Client: The site on my target, a DUF1722 domain-containing protein from Tumebacillus, mixes positive side chains with aromatic and aliphatic ones. How does a binder satisfy both kinds of chemistry?

The target sequence is: MRITDEEFWRTLQARRARVLGELRAREAETIALTELERLWYTCKFVVLEGDPASYFRIRELFNSHRKGQLTFEEVKAGVFQCFTHALTCPVQEPNLLNLLTHIWGFLRKHVHGEDDRAQVLRAIDALNGGDYTVVPDLYVLLDSLHFKYGKPNLLNPVLV

My starting minibinder, 93 residues long, is: SSEEFAGMSVLELLDLFAEVAERMYAARNGGRGYDPDDEAEFMLLYLELAEELDERIKDNPEAEEIFDEADDVFDEDEDEFEELIDKLIEVIR

Computed backbone of the complex, before any changes:
């Protein structure tokens, strides 16, 4: 494995277990469509981290509901099924390039500092070149930039 | 900005940007047969183009507003993204 940082993997796994526990508690509750959508928004990067297929399938489920092709109960069942699958998948290194580029795409318009932007882009370039040793520091960097430039609300729960 | 894009006009960059986004969306294939390396390639090019377009349109408030809206939805609503890029092209043209 190219990422040998044991604390990175331990922290990542602990966060994923914590989020899964919260999602299972919410599955047992009666929730409205708007609450399910907010829950999805909060969890989208943790889902993408584990299973990109589940990420895009959840989007497809919500789209099918909007088109009248699925009932809310069908969407809710499918979404929670995808949450459980994605959060129990072993995290694969190739998925992390995709994840970190999506997180940057989410943050980039808010990160106004040229040095901060350049630092992220250099790390993404290194990762794209096959240097996965940058991943733990890039996680920390993106989290710090979210805090520095982001709004305090539910914008980016994935990294904390 | 990248040297790679130095010889391209804003309209040429926007045409490429729309094509890259279309290829990115096609690679997603609703989660069926998805390969994260394939999408990541187009996502990286998308991000490079987005940085260049930010610089090229920074003095055009109407274009900036449309591009900011597109950037907000690129990963959430593919149809709206495509409509906003078409609108941006018309504003620049």
């Amino acid at each position: 494995m190219r990422i040998t940082d044991e604390e990175f993997w331990r922290t990542l796994q602990a966060r994923r277990a914590r989020v899964l526990g919260e999602l299972r508690a919410r599955e047992a509750e009666t929730i409205a469509l708007t609450e399910l959508e907010r829950l999805w928004y909060t969890c989208k990067f943790v889902v993408l981290e584990g299973d990109p297929a589940s990420y895009f399938r959840i989007r497809e489920l919500f789209n099918s509901h909007r088109k009248g092709q699925l009932t809310f109960e069908e969407v809710k069942a499918g979404v929670f099924q995808c949450f459980t699958h994605a959060l129990t998948c072993p995290v694969q290194e190739p998925n992390l390039l995709n994840l970190l580029t999506h997180i940057w795409g989410f943050l980039r318009k808010h990160v106004h500092g040229e040095d901060d932007r350049a630092q992220v882009l250099r790390a993404i370039d290194a990762l794209n070149g096959g240097d996965y040793t940058v991943v733990p520091d890039l996680y920390v960097l993106l989290d710090s930039l979210h805090f520095k430039y982001g709004k305090p609300n539910l914008l980016n729960p994935v990294l904390v | 900005s990248s040297e790679e894009f130095a010889g391209m006009s804003v309209l040429e960059l926007l045409d490429l940007f729309a094509e890259v986004a279309e290829r990115m969306y096609a690679a997603r294939n609703g989660g069926r047969g998805y390969d994260p390396d394939d999408e990541a390639e187009f996502m990286l090019l998308y991000l490079e183009l987005a940085e260049e377009l930010d610089e090229r349109i920074k003095d055009n408030p109407e274009a900036e507003e449309i591009f900011d809206e597109a950037d907000d939805v690129f990963d959430e609503d593919e149809d709206e993204f495509e409509e906003l890029i078409d609108k941006l092209i018309e504003v620049i043209r």

Consultant: It has to accommodate target charges such as R59, R108 and R117 while covering the helical surface around F56, T101 and H102. Every structure and binding outcome here comes from computation, not from lab measurement.

Client: Tell me whether changing the binder's M to L at position 43, D to T at position 54 and D to P at position 75 affects binding.

Consultant: It seems to: predicted binding weakens, with no reliable pose. In the starting design, M43 rests on target T101 and H102, D54 pairs with R108 and R117, and D75 hydrogen-bonds to Y55 and H102. Losing the acids may matter, but the effects can't be separated.

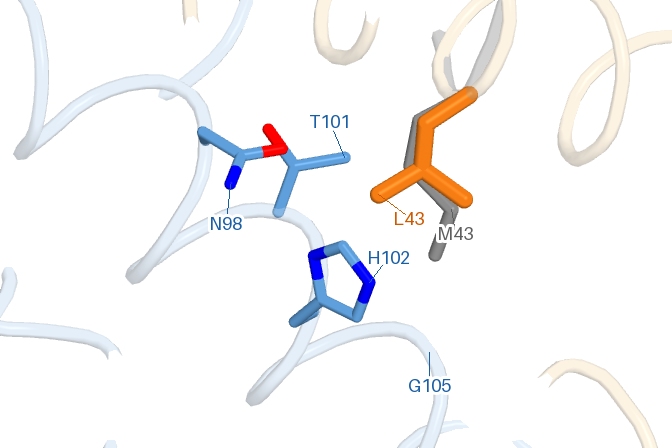
M to L at binder position 43 near target T101 and H102, with the old side chain gray, the new one orange and target residues blue. Here and below, any dashes link polar atoms that lie close in one sampled model; the text counts only contacts that most of the models share.

Client: Suppose we change R to Q at position 28. Would the binder become poorer?

Consultant: No, a far better one by prediction, and the new running best. Both residues lie against target F56 from helix 1, but arginine puts a positive charge beside target R59, whereas glutamine hydrogen-bonds to it. Relieving repulsion probably helps. Binder D75 also takes over from E78 in pairing with R59.

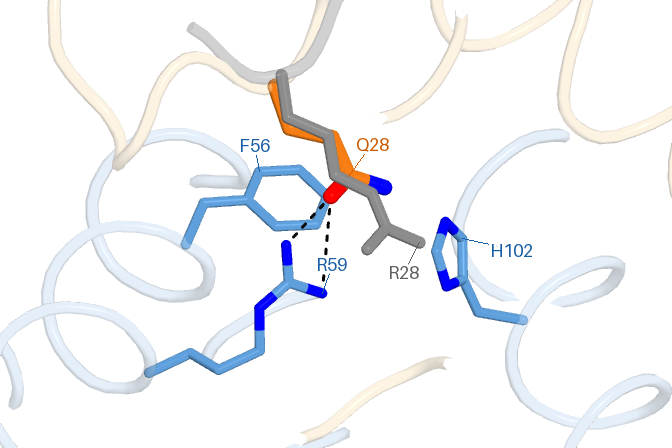
R to Q at position 28, with target F56, R59 and H102.

Client: Quick sanity check on A to R at position 50: gain, loss, or wash?

Consultant: A large predicted loss, with no dependable pose. Binder A50, in helix 2, just grazes target R108. A long cationic side chain there plausibly brings crowding and repulsion.

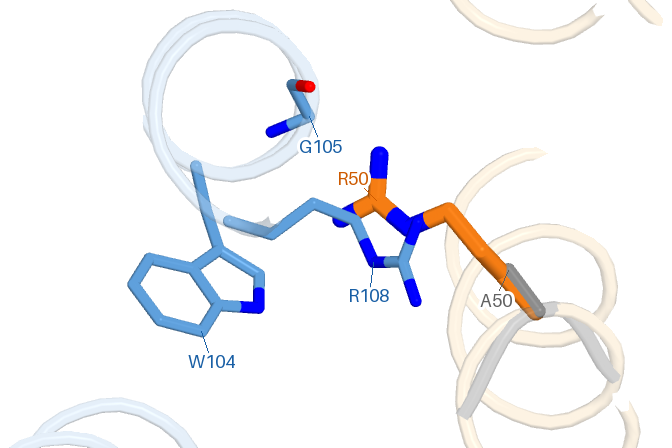
A to R at position 50, laid onto the earlier design's pose, with target W104, G105 and R108.

Client: Is binding lower or higher after P to V at position 36?

Consultant: Higher, as modelled, so this becomes the running best. The proline in helix 2 has no consistent target contact, while valine nestles against target N95 and N98. Binder E39 also settles against target H102. The added packing likely explains the gain.

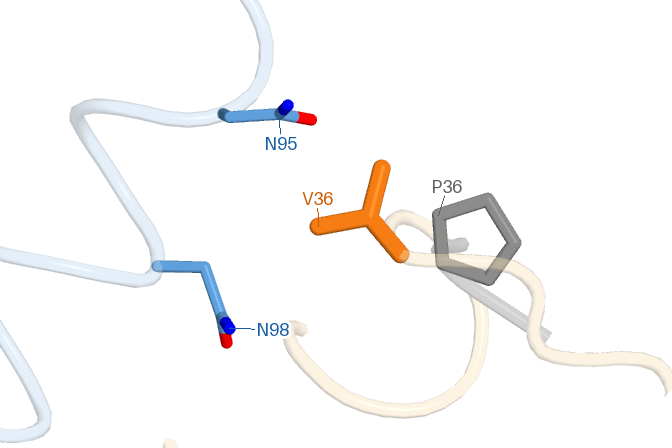
P to V at position 36, with target N95 and N98.

Client: Classify L to M at position 47 as affinity-enhancing, affinity-reducing, or neutral.

Consultant: Strongly affinity-reducing, in the prediction. Leucine sits against target T101 and W104, but methionine only brushes T101, G105 and R108, and binder V36 loses target N98. The branched shape seems to fit better than a flexible chain.

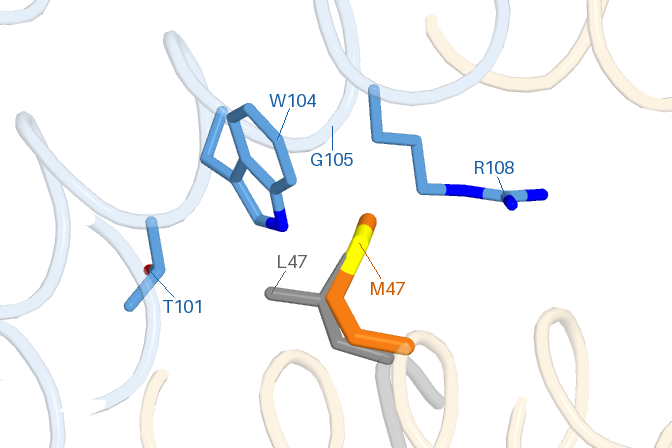
L to M at position 47, with target T101, W104, G105 and R108.

Client: Do E to N at position 39, A to E at position 50 and F to W at position 67 together affect binding?

Consultant: They seem to: predicted binding weakens greatly. Binder N39 keeps the hydrogen bond to target N98 but loses glutamate's contacts with F56 and H102. Binder W67 barely reaches target K109, which phenylalanine lies against. Binder E50 gains a salt bridge to target R108, which doesn't rescue the combination.

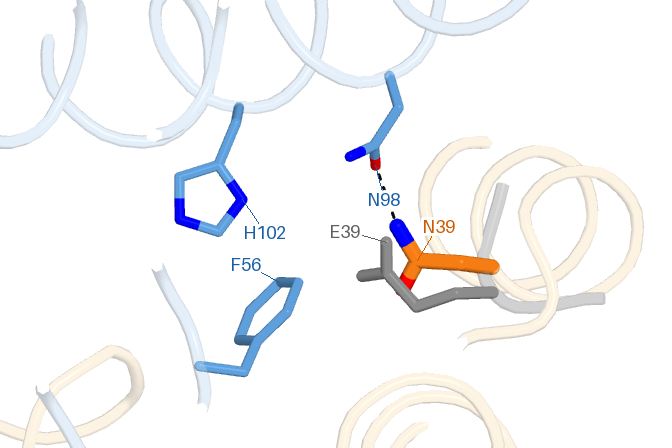
E to N at position 39, with target F56, N98 and H102.

Client: With D to E at position 75, would the binder be poorer?

Consultant: Yes, it is expected to be. This loop aspartate bridges target K44 and R59, and both hydrogen-bonds to and rests on Y55. Glutamate keeps R59 and the Y55 hydrogen bond, but trades K44 and the Y55 packing for H102. The charge is unchanged, so length appears to matter.

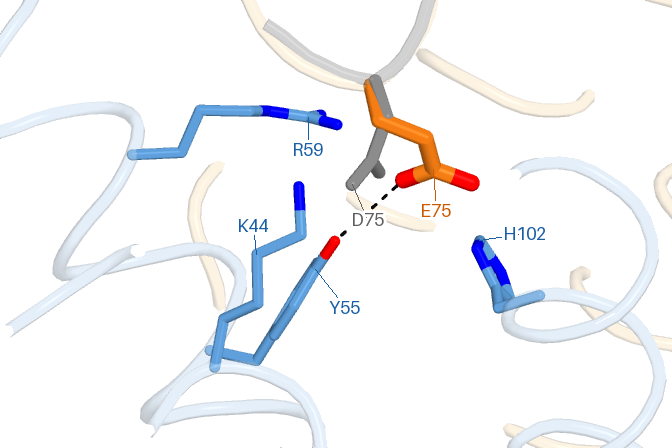
D to E at position 75, with target K44, Y55, R59 and H102.

Client: Y to D at position 25, D to E at position 68 and D to I at position 75: gain, loss, or wash?

Consultant: A large computed loss. Position 25 hardly meets target R59 either way. Binder E68 loses aspartate's salt bridge to target K109. Binder I75 gives up the contacts with target K44 and Y55 and holds R59 only through a backbone hydrogen bond. Lost charge pairing is a plausible cause, though no single change can be blamed.

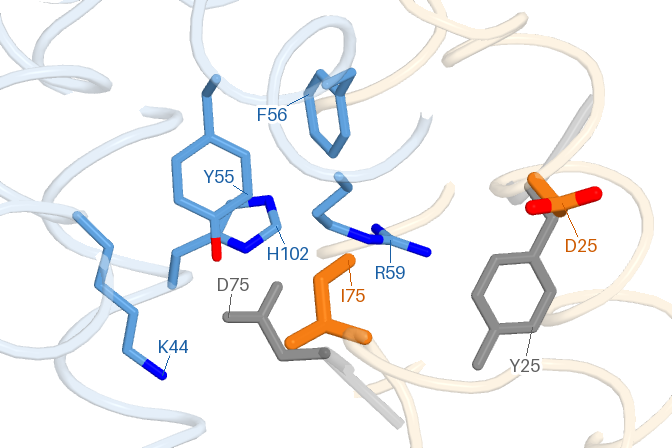
D to I at position 75 and Y to D at position 25, with target K44, Y55, F56, R59 and H102.

Client: Is binding lower or higher after Q to R at position 28?

Consultant: Much lower, by prediction. The hydrogen bond to target R59 gives way to neighbouring positive charges, and binder D75 loses its salt bridges to target K44 and R59. Extra packing by binder V36 and A40 doesn't appear to compensate.

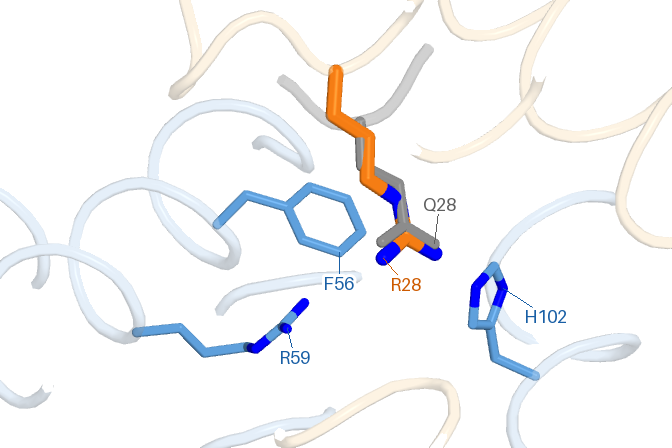
Q to R at position 28, with target F56, R59 and H102.

Client: Classify the variant with Q to E at position 28, E to F at position 51 and E to R at position 76.

Consultant: Strongly affinity-reducing as computed, with no trustworthy pose. The variant removes binder E51's salt bridges to target R108 and R117. It also puts arginine where binder E76 skims target R59 and R66. Either could hurt, and the replacement of Q28, the partner of target R59, can't be judged from this combination.

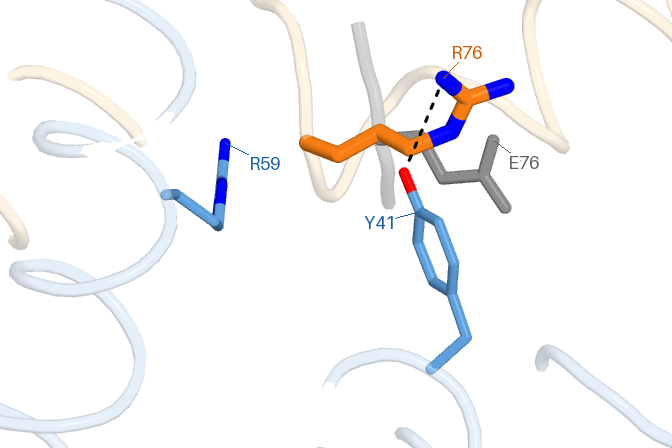
E to R at position 76, with target Y41 and R59.

Client: Tell me whether A to T at position 40, M to L at position 43 and E to D at position 51 affect binding.

Consultant: They seem to: predicted binding improves, and all three join the running best. Where alanine simply touches target N98, threonine hydrogen-bonds to it and packs against L97. Binder L43 keeps methionine's contacts with target T101 and H102, and binder D51 keeps the salt bridges to target R108 and R117. The new hydrogen bond may help, but the credit belongs to the set.

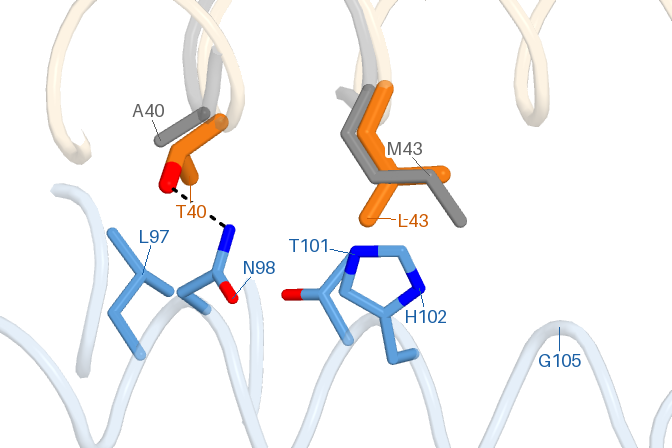
M to L at position 43 and A to T at position 40, with target L97, N98, T101, H102 and G105.

Client: Suppose we change F to I at position 67. Would the binder become poorer?

Consultant: No, about as good as before in the prediction, so the running best keeps phenylalanine. In that design, this helix 3 residue only skirts target R108 and K109, and isoleucine likewise just brushes K109. Little contact seems to be at stake.

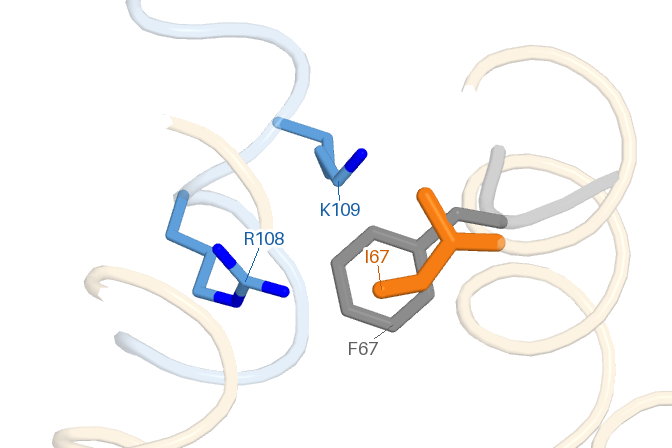
F to I at position 67, with target R108 and K109.

Client: Quick check on Q to E at position 28: gain, loss, or wash?

Consultant: A predicted wash, and glutamine stays. Glutamate still lies against target F56 and turns the hydrogen bond with R59 into a salt bridge. Avoiding a positive charge here apparently matters more than supplying a negative one.

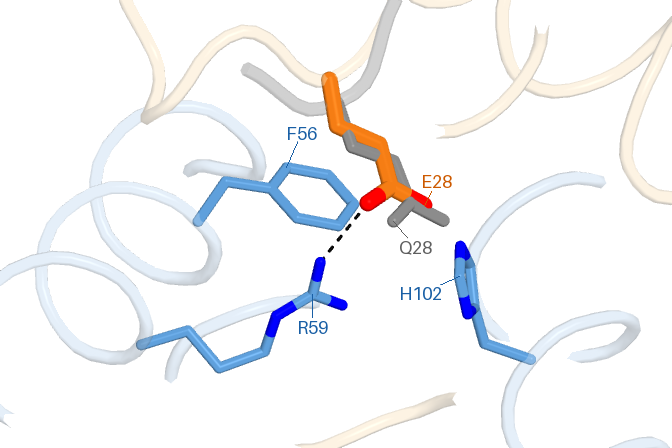
Q to E at position 28, with target F56, R59 and H102.

Client: Is binding lower or higher after L to M at position 44?

Consultant: Neither; the prediction is essentially the same, and leucine stays. Leucine touches target T101, while methionine reaches N128 instead, seemingly an even trade.

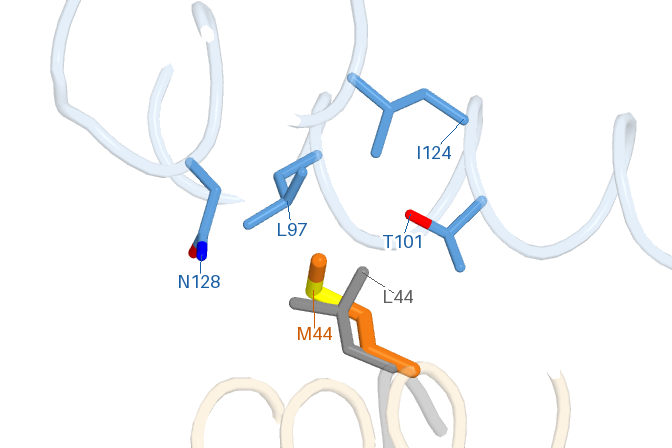
L to M at position 44, with target L97, T101, I124 and N128.

Client: How would you classify E to L at position 39?

Consultant: Affinity-reducing, as modelled. Leucine keeps contact with target F56 and adds P52, but can't make glutamate's hydrogen bonds to N98 and H102. Binder Y34 also loses its hold on target P52 and F56. Hydrophobic contact seems a poor substitute for those polar links.

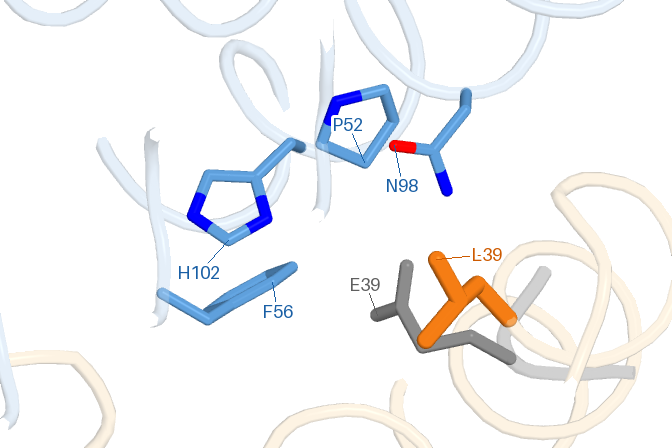
E to L at position 39, with target P52, F56, N98 and H102.

Client: Does L to R at position 43 affect binding?

Consultant: It seems to: predicted binding weakens. Arginine preserves the packing on target T101 and H102 and even hydrogen-bonds to H102. However, binder L47 loses target G105, and binder D75 loses target K44. A long, charged residue here may unsettle the surrounding interface.

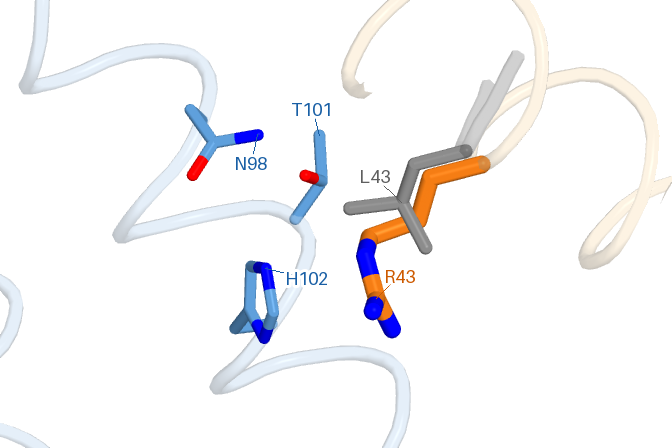
L to R at position 43, with target N98, T101 and H102.

Client: Suppose the current running best has Q to R at position 28. Would it be poorer?

Consultant: Yes, poorer by prediction. Arginine still touches target F56 but again sets its charge beside R59 in place of a hydrogen bond. Binder D75 loses its salt bridge to target K44 and its hydrogen bond to Y55. The same penalty on a different background supports the repulsion explanation.

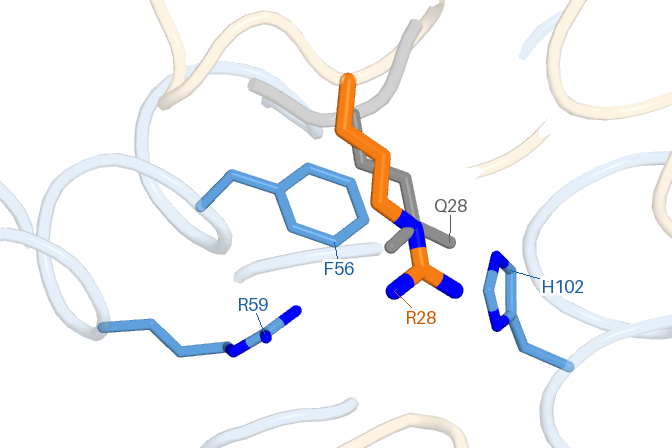
Q to R at position 28, with target F56, R59 and H102.

Client: And E to A at position 39: gain, loss, or wash?

Consultant: A predicted loss. Alanine scarcely reaches target N98, leaving neither glutamate's hydrogen bonds nor its packing on F56, and binder Y34 again loses target P52 and F56. Every replacement at 39 drops the hydrogen bond to target H102, suggesting that glutamate's reach and polarity both count.

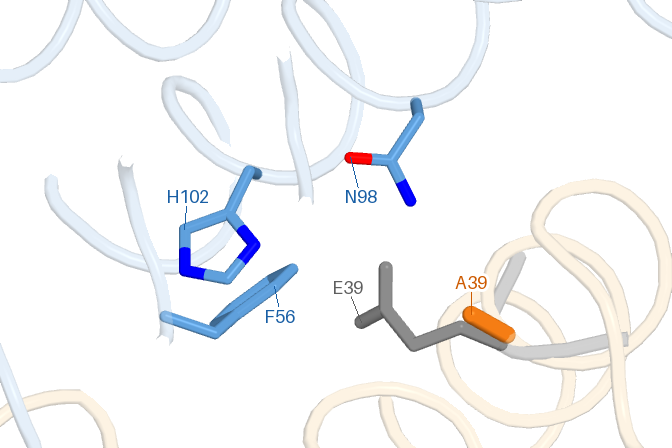
E to A at position 39, with target F56, N98 and H102.

Client: Which design is best overall?

Consultant: The one carrying R to Q at position 28, P to V at position 36, A to T at position 40, M to L at position 43 and E to D at position 51. It is predicted to bind far better than the start, with a confidently modelled interface.

Its sequence is: SSEEFAGMSVLELLDLFAEVAERMYAAQNGGRGYDVDDETEFLLLYLELADELDERIKDNPEAEEIFDEADDVFDEDEDEFEELIDKLIEVIR

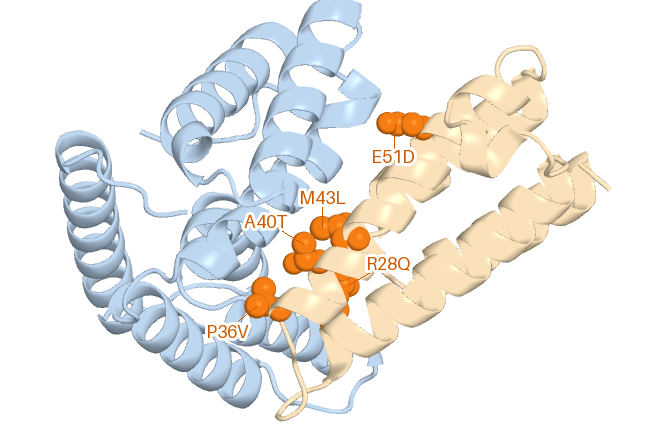
The whole final complex, with the target pale blue, the binder pale orange and side chains that differ from the start as orange spheres.

Client: What does this target want from a binder?

Consultant: The predictions favor a closely fitted helix 2 flanked by acids. On that helix, they favor valine at 36 against target N98, glutamate at 39 bonding to N98 and H102, and leucine at 47 against T101. Threonine at 40 and leucine at 43 fit too, though their benefit appears only in combination.

Binder aspartates at 51, 54, 68 and 71 meet the target's cluster of R108, K109 and R117, and aspartate at 75 links target K44, Y55 and R59. Position 28 suits glutamine or glutamate, while 44 tolerates methionine and 67 isoleucine.

The predictions disfavor arginine at 28, 43 or 50, leucine or alanine at 39, and even the conservative choices of methionine at 47 and glutamate at 75.